The target is a putative pre-16S rRNA nuclease from Phycisphaerae, and the sequence used here may be a single domain of it. The site is built mainly from strands and their adjoining loops, with helices at its edges.

Target sequence: MSPRRSTASQRTSQSPAGGRTLSERVLGIDLGGKRTGLAFAETASGLVMPVDVLHAVEGPILNTALDAAIKEHGPNRLVIGLPLNMDGTEGPAAKKSRQTGDALADRHGLPIDYQDERLTSFSAEADLADRKLNRRKKKNVADAHAAAEILRDWLAEQG

The starting design, a 64-residue minibinder: DKEEDLEEFFEFMKEFREFLREFFKRFRENPPSPPDREAAIAFLARIMKMFLRRVAKFLKRILQ

Backbone model:
């Protein structure tokens, strides 16, 4: 429940630091070496859907595929998983994620958040235990589910 | 491989079904207020459009 602000027509608490007045459509991205998982969410409902896996290594092909995904899904916010080292430091993968994410957000004029992946309690393979998939397909589906978990964690932090 | 494409499409259909199940469960158990209700319905509509686009894309791929 989000309590409605006072109707006294004053400007006291309608600042941007207040609450969200419109829903956001959020594209979640889990960057991997050869595969990138995608999920889509909406903040008012809190629902998340795993939507795709892109099969491209880092570079121009991946960037083009990400641009196409943004055009297809029409998000107004990006969330990218940040693969920190277990001690909380940024290794090469985290720095690449920031480089890719910052460039993507800048090209599309979108706000972006980075989600720490170390504290994810969800195992994509456990979520897939009941599915009749071969090992390669389990890996593909797991990548999209990992992106969905990034969005679920991000949504929980928004309140 | 058309069998592989078919299996991938059916897995996407399972994700869509799970999304629908969760959507209606939340509506039944904790109906959102009117502004949030409209946003949720619009999101469902976007997911349905994505699903239909995926169906069309799949059909084009297996028919060529």
């Amino acid at each position: 429940m989000s309590p409605r602000r006072s109707t006294a027509s004053q400007r006291t608490s309608q600042s941007p630091a207040g609450g969200r007045t419109l829903s956001e459509r959020v594209l979640g991205i889990d960057l991997g070496g050869k595969r990138t998982g995608l999920a889509f969410a909406e903040t008012a409902s809190g629902l998340v859907m795993p939507v795709d896996v892109l099969h491209a290594v880092e570079g121009p092909i991946l960037n083009t595929a990400l641009d196409a995904a943004i055009k297809e899904h029409g998000p107004n916010r990006l969330v990218i998983g940040l693969p920190l080292n277990m001690d909380g430091t940024e290794g090469p993968a985290a720095k690449k994620s920031r480089q890719t994410g910052d460039a993507l957000a800048d090209r599309h004029g979108l706000p972006i958040d980075y989600q720490d992946e170390r504290l994810t309690s969800f195992s994509a393979e456990a979520d897939l235990a009941d599915r009749k998939l071969n090992r390669r397909k389990k890996k593909n589906v797991a990548d999209a589910h990992a992106a969905a978990e990034i969005l679920r964690d991000w949504l929980a932090e928004q309140g | 491989d058309k069998e592989e494409d078919l299996e991938e499409f059916f897995e996407f259909m399972k994700e869509f079904r799970e999304f629908l199940r969760e959507f209606f469960k939340r509506f039944r158990e904790n109906p959102p207020s009117p502004p949030d209700r409209e946003a949720a319905i619009a999101f469902l509509a976007r997911i349905m459009k994505m699903f239909l686009r995926r169906v069309a894309k799949f059909l084009k791929r297996i028919l060529q």

All structures here are generated by a model, and every effect on binding is predicted from them, not measured.

The binder presents two helices to the site. Its F12, F16, F19 and F23 on the first helix, and F43, I47 and M50 on the second, gather around target L47 and M49. Each candidate is made from the running best, initially the starting design, and compared with it.

The first candidate is E4D/F16K/A40V. On the first helix, E4 has no lasting contact and F16 rests on target M49; on the second, A40 grazes target E42 and S45. The result is a large predicted loss, with no reliable placement of the binder. A likely cause is the charged lysine facing a nonpolar methionine, although the three substitutions cannot be separated.

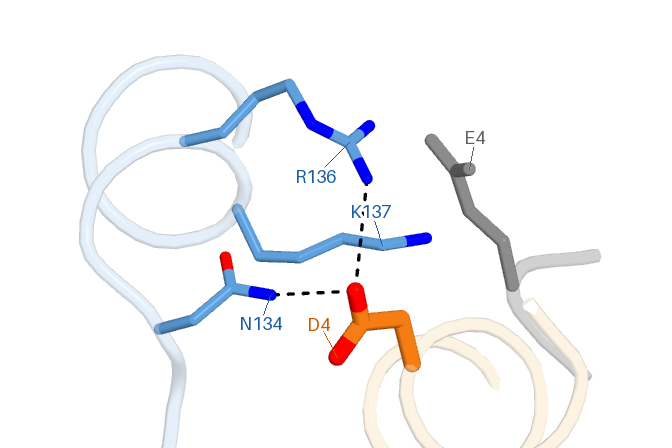
E4D is shown with the old side chain in gray, the new one in orange, and target N134, R136 and K137 in blue. Dashes in these pictures mark polar contacts in a single prediction; only those that persist from model to model count as bonds in the text.

E15S/F27Q changes two first-helix residues. E15 lies against target P50 and H145 and hydrogen-bonds to the histidine, while F27 has no consistent partner on the target. This candidate ranks far lower. Serine keeps the hydrogen bond but loses the packing, and binder R53 gains a salt bridge to target E72. These contacts hardly explain so large a drop; F27 may help support the binder's own fold.

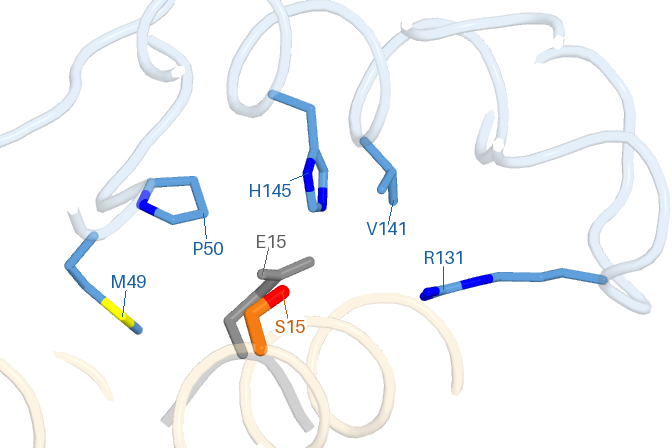
E15S is shown near target M49, P50 and H145.

In F19Y/D36T, the original F19 covers target L47 and M49, and D36, on the second helix, meets target A44. The candidate is a much poorer predicted binder. Its pose is too uncertain to read contacts from, so neither the added ring hydroxyl nor the removed charge can be blamed.

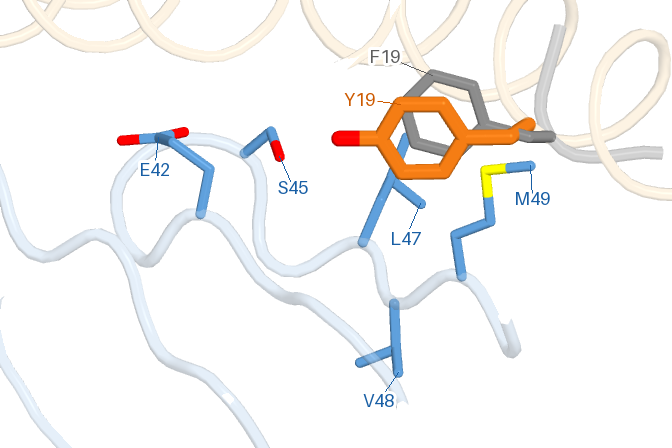
F19Y appears beside target L47, V48 and M49.

E4D/E15I/F43Y shortens the noncontacting E4, replaces E15 at target P50 and H145, and alters F43, which sits against target F40, A41, E42 and L47. It ranks far below the running best and yields no dependable pose. Isoleucine cannot make the side-chain hydrogen bond to target H145, and a tyrosine hydroxyl may be hard to accommodate in the enclosed space around binder position 43.

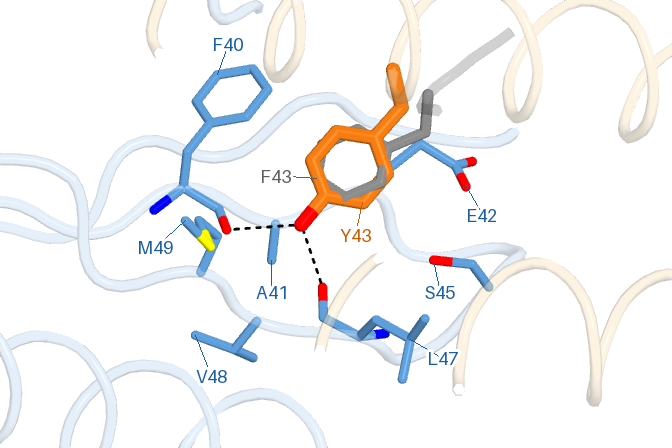
F43Y is drawn among target F40, A41, E42 and L47.

F12T/F19M/F43V replaces three rings: F12 on target M49, F19 on target L47 and M49, and F43 on target F40 to E42 and L47. A large predicted loss follows, and the binding geometry is unresolved. The smaller side chains probably leave too much of the target's nonpolar surface uncovered.

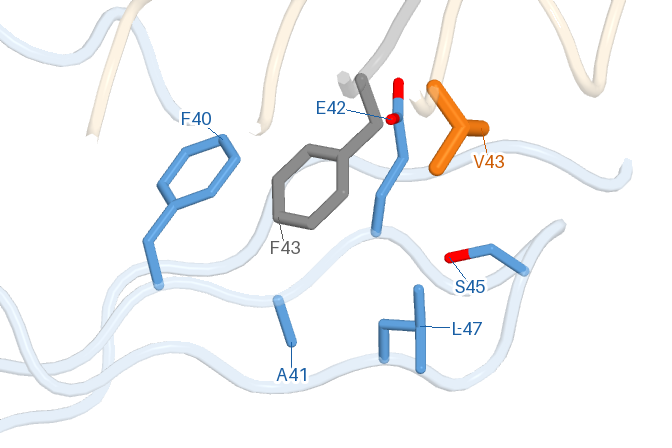
F43V is shown with target F40, A41, E42 and L47.

Next comes F19L/A39K/R54L. F19 contacts target L47 and M49; on the second helix, A39 brushes target S23, E42 and A44, and R54 hydrogen-bonds to the backbone of target V51. The candidate ranks much lower, without a trustworthy pose. Leucine offers less surface than phenylalanine and cannot replace arginine's hydrogen bond, and either could matter, as could the added lysine.

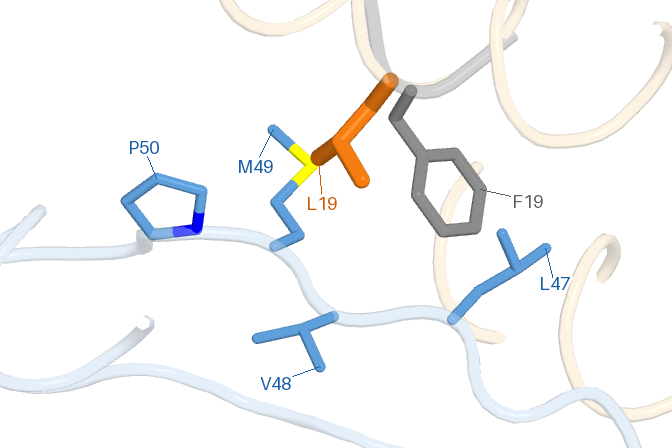
F19L, overlaid on the earlier design's pose, is shown near target L47, M49 and P50.

F19Y/R54Q again changes the ring over target L47 and M49 and the arginine that reaches the backbone of target V51. Predicted binding falls sharply, and the model cannot place the binder with confidence. Glutamine can donate a hydrogen bond, but it is shorter than arginine and uncharged, so it may not reach the same partner.

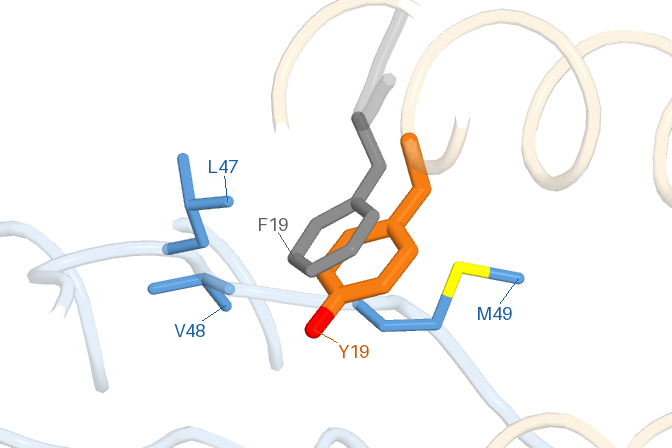
F19Y is drawn with target L47, V48 and M49.

E15G/R26Y removes the side chain that meets target P50 and H145. It also replaces R26, on the first helix, which leans on target L47 and hydrogen-bonds to the backbone of target S45 and G46. This is a far poorer predicted binder, with no settled pose. Glycine's tendency to loosen helices is one possible cause, and a rigid ring fitting badly against the loop is another.

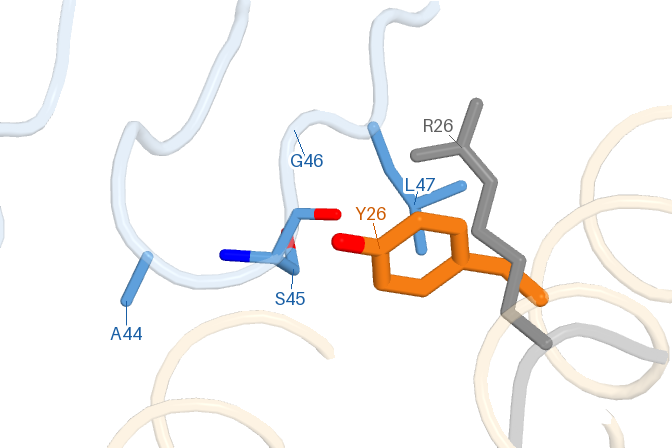
R26Y, superimposed on the earlier design's pose, appears beside target S45, G46 and L47.

E15S/R26F/I41L changes the same two residues, E15 at target P50 and H145 and R26 at target S45 to L47, along with second-helix I41, which makes no regular contact. The predicted loss is large. No reliable contacts are available to explain it, though both candidates with a ring at binder position 26 have fared badly.

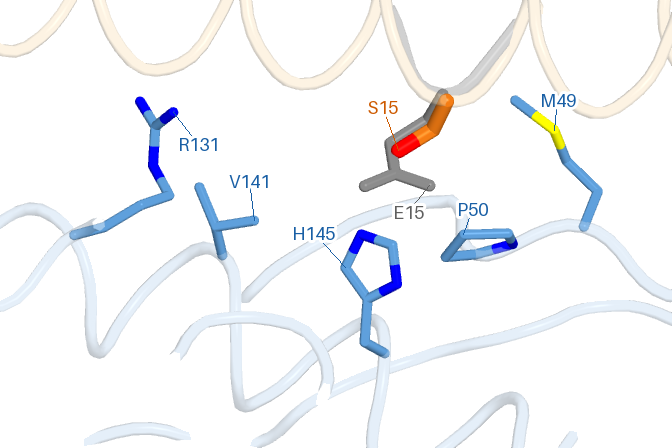
E15S is drawn with target P50, V141 and H145.

E15S/F51V pairs the replacement of E15, at target P50 and H145, with a smaller side chain for second-helix F51, which has no persistent target contact. The candidate ranks higher and becomes the running best, so both substitutions carry forward. S15 touches target P50 and hydrogen-bonds to target H145, while the new valine stays off the target. Because E15S/F27Q ranks far lower from the same parent, the accompanying substitution evidently matters, perhaps by changing how the binder's helices pack together.

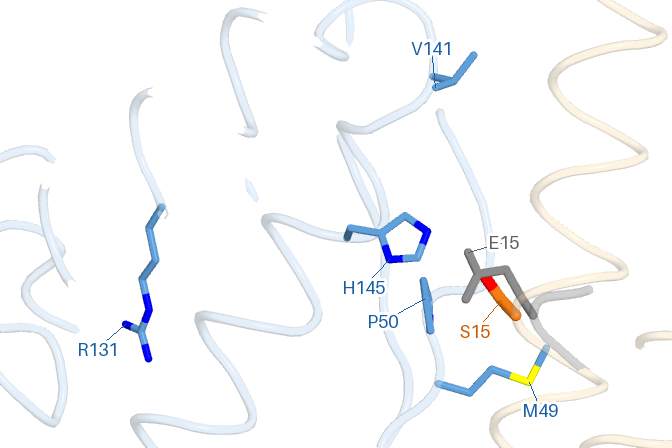
E15S appears alongside target M49, P50 and H145.

E8D/F19Y shortens first-helix E8, which skims target H55 and N140, and adds a hydroxyl to F19, now lying across target L47, V48 and M49. The ranking is essentially unchanged, and neither substitution is kept. Y19 retains all three contacts and D8 has no steady ones; binder F43 picks up target R25, while binder S15 loses its hydrogen bond. Tyrosine thus seems tolerable here, suggesting that the earlier losses with F19Y reflect its companion substitutions or the different parent.

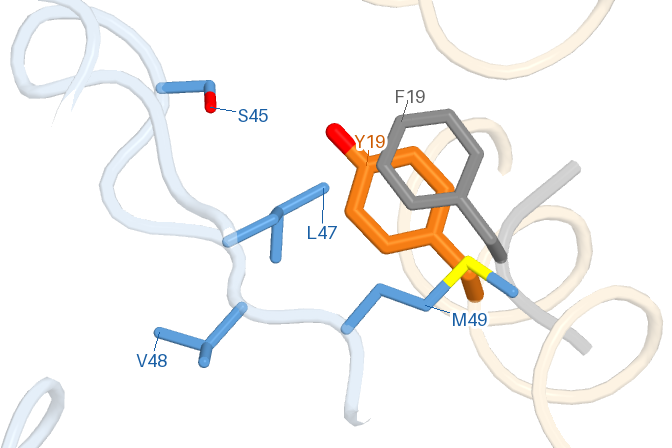
F19Y is shown near target S45, L47, V48 and M49.

F19W/R53N enlarges the ring on target L47, V48 and M49 and replaces second-helix R53, which only just reaches target E72. It ranks far lower. W19 keeps target L47 and M49 but loses V48, while N53 hydrogen-bonds to target E72 and binder K57 forms a salt bridge with it. Tryptophan may be too bulky to seat well, and the new polar contacts apparently do not compensate.

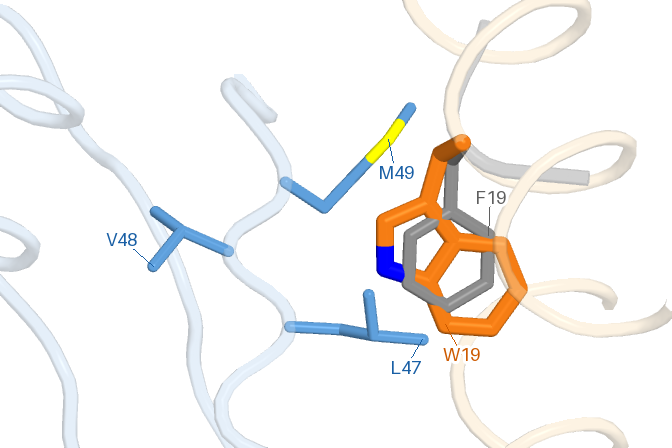
F19W is drawn against target L47, V48 and M49.

In E11S/D36T/A39Y, first-helix E11 starts out against target V141, D36 against target A44, and A39 in faint contact with target S23 and E42. The outcome is a predicted gain, and all three substitutions enter the running best. S11 keeps target V141, T36 contacts target A44 and S45, and Y39 rests on target S23 and A44, although binder E22 leaves target L47. Fuller coverage of the loops plausibly helps, as might removing a negative charge near target E42, but no substitution is tested alone.

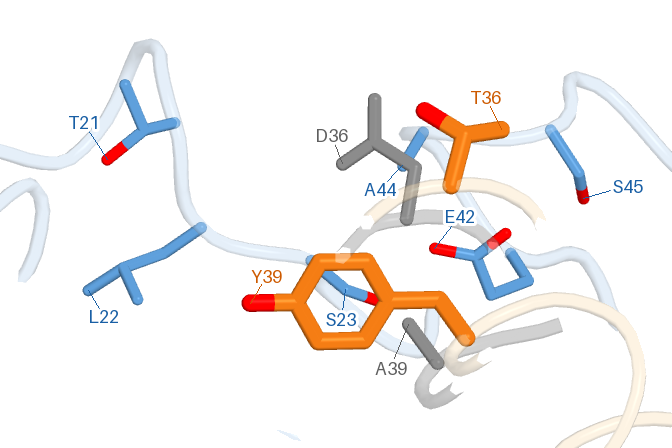
A39Y and D36T are shown with target S23, E42, A44 and S45.

E7I/R26N/R46S replaces the noncontacting first-helix E7 and two arginines. R26 touches target L47 and bonds to the backbone of target S45 and G46; second-helix R46 bonds to the backbone of target H73 and lies against the like-charged target R25. The candidate ranks about level, and the running best stands. I7 remains off the target, N26 and S46 make only glancing contacts, and binder F43 gains target R25. Relief of charge repulsion may offset the lost hydrogen bonds, or those bonds may contribute little.

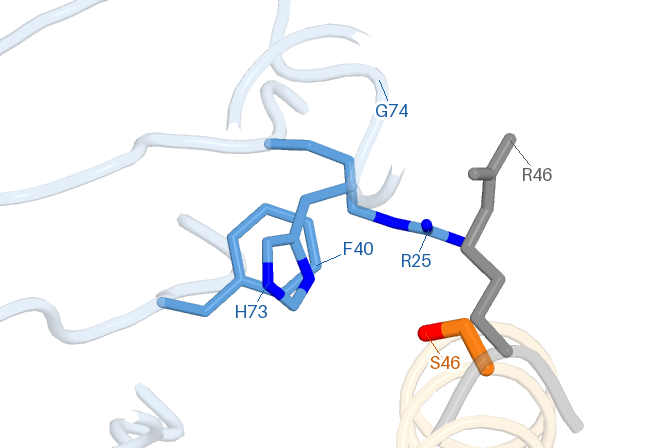
R46S appears near target R25, F40 and H73.

S11M/S15I/A40S changes S11 at target V141, S15 at target P50 and H145, and A40, which lightly touches target E42, S45 and L47. It is a poorer predicted binder. M11 still meets target V141, S40 remains marginal, and binder R46 gains target F40. I15 lies on target M49 and P50 but has no hydrogen bond to H145. A nonpolar side chain may suit the histidine's surroundings less well, though the bond alone is a doubtful explanation, since E8D/F19Y loses it without a drop.

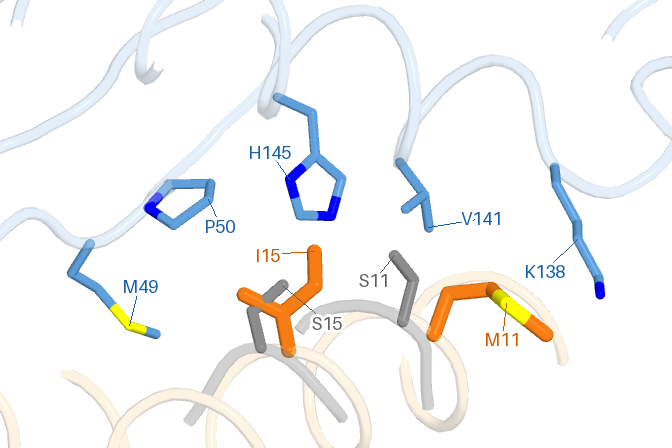
S15I and S11M are drawn with target M49, P50, V141 and H145.

S11Y/F12A/R26T alters S11 at target V141, F12 on target M49 and V51, and R26 at target S45 to L47. This brings a predicted loss. Y11 spreads over target V141, A144 and H145, but A12 scarcely reaches target M49, T26 has no stable contact, and binder S15 loses target P50. Since another candidate gives up R26 at little cost, the missing F12 ring is the likelier cause.

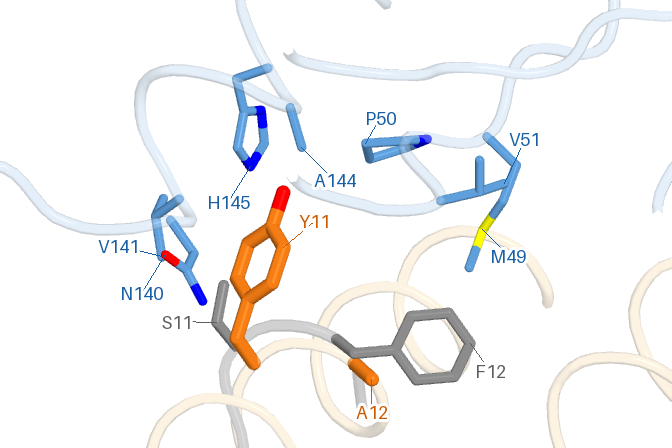
S11Y and F12A are shown near target M49, V51, V141 and H145.

F16L/F19Y/R46Q changes F16 on target M49, F19 on target L47 to M49, and R46 beside target R25 and H73. The candidate ranks far lower. L16 and Y19 keep their predecessors' partners, and Q46 retains the backbone hydrogen bond while touching target F40. Binder F43 trades target L47 for R25, and binder E22 regains target L47. With so much preserved, the contacts explain little; the smaller leucine may loosen the aromatic cluster.

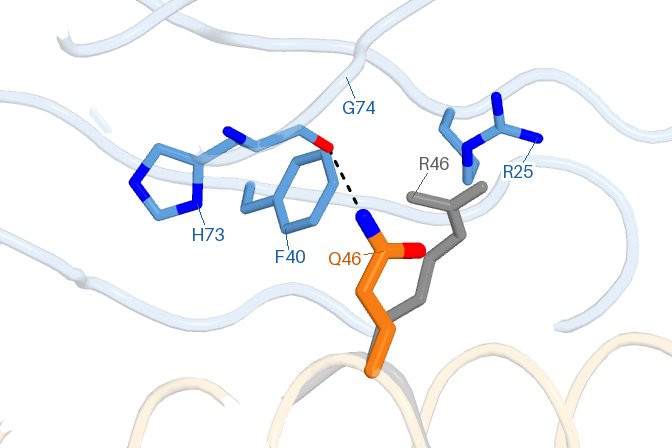
R46Q is drawn beside target R25, F40 and H73.

The best design overall carries E11S/E15S/D36T/A39Y/F51V. It ranks far above the starting design, and its interface is predicted with confidence.

Final sequence: DKEEDLEEFFSFMKSFREFLREFFKRFRENPPSPPTREYAIAFLARIMKMVLRRVAKFLKRILQ

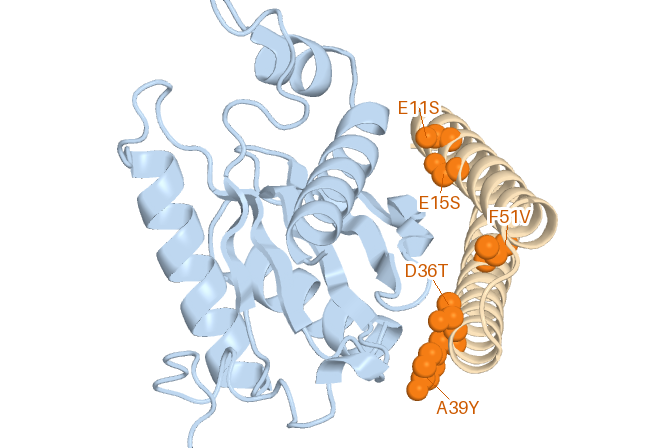
The final complex shows the target in pale blue and the binder in pale orange, with side chains that differ from the start as orange spheres.

The predictions favor a binder that surrounds target L47 and M49 with large nonpolar side chains: phenylalanines at binder positions 12, 16, 19, 23 and 43, supported by I47, with binder M50 on target V51 and H73. Tyrosine at 19 can be tolerated but shows no advantage. Around this core they favor, as combinations, serine at 15 by target P50 and H145 with valine at binder position 51, and serine at 11 with threonine at 36 and tyrosine at 39, the latter two covering the target's loops. Binder R54 is retained, bonding to the backbone of target V51 and forming a salt bridge with target D52, and binder E8 hydrogen-bonds to target H55. The arginines at binder positions 26 and 46 appear more negotiable.

What to avoid is inferred from combined substitutions. The predictions disfavor shrinking or charging the aromatic core, tryptophan at 19, tyrosine at 43, rings at 26, glycine or isoleucine at 15, and replacing R54. They also argue for care with nonpolar residues such as binder F27, which may matter without steadily touching the target.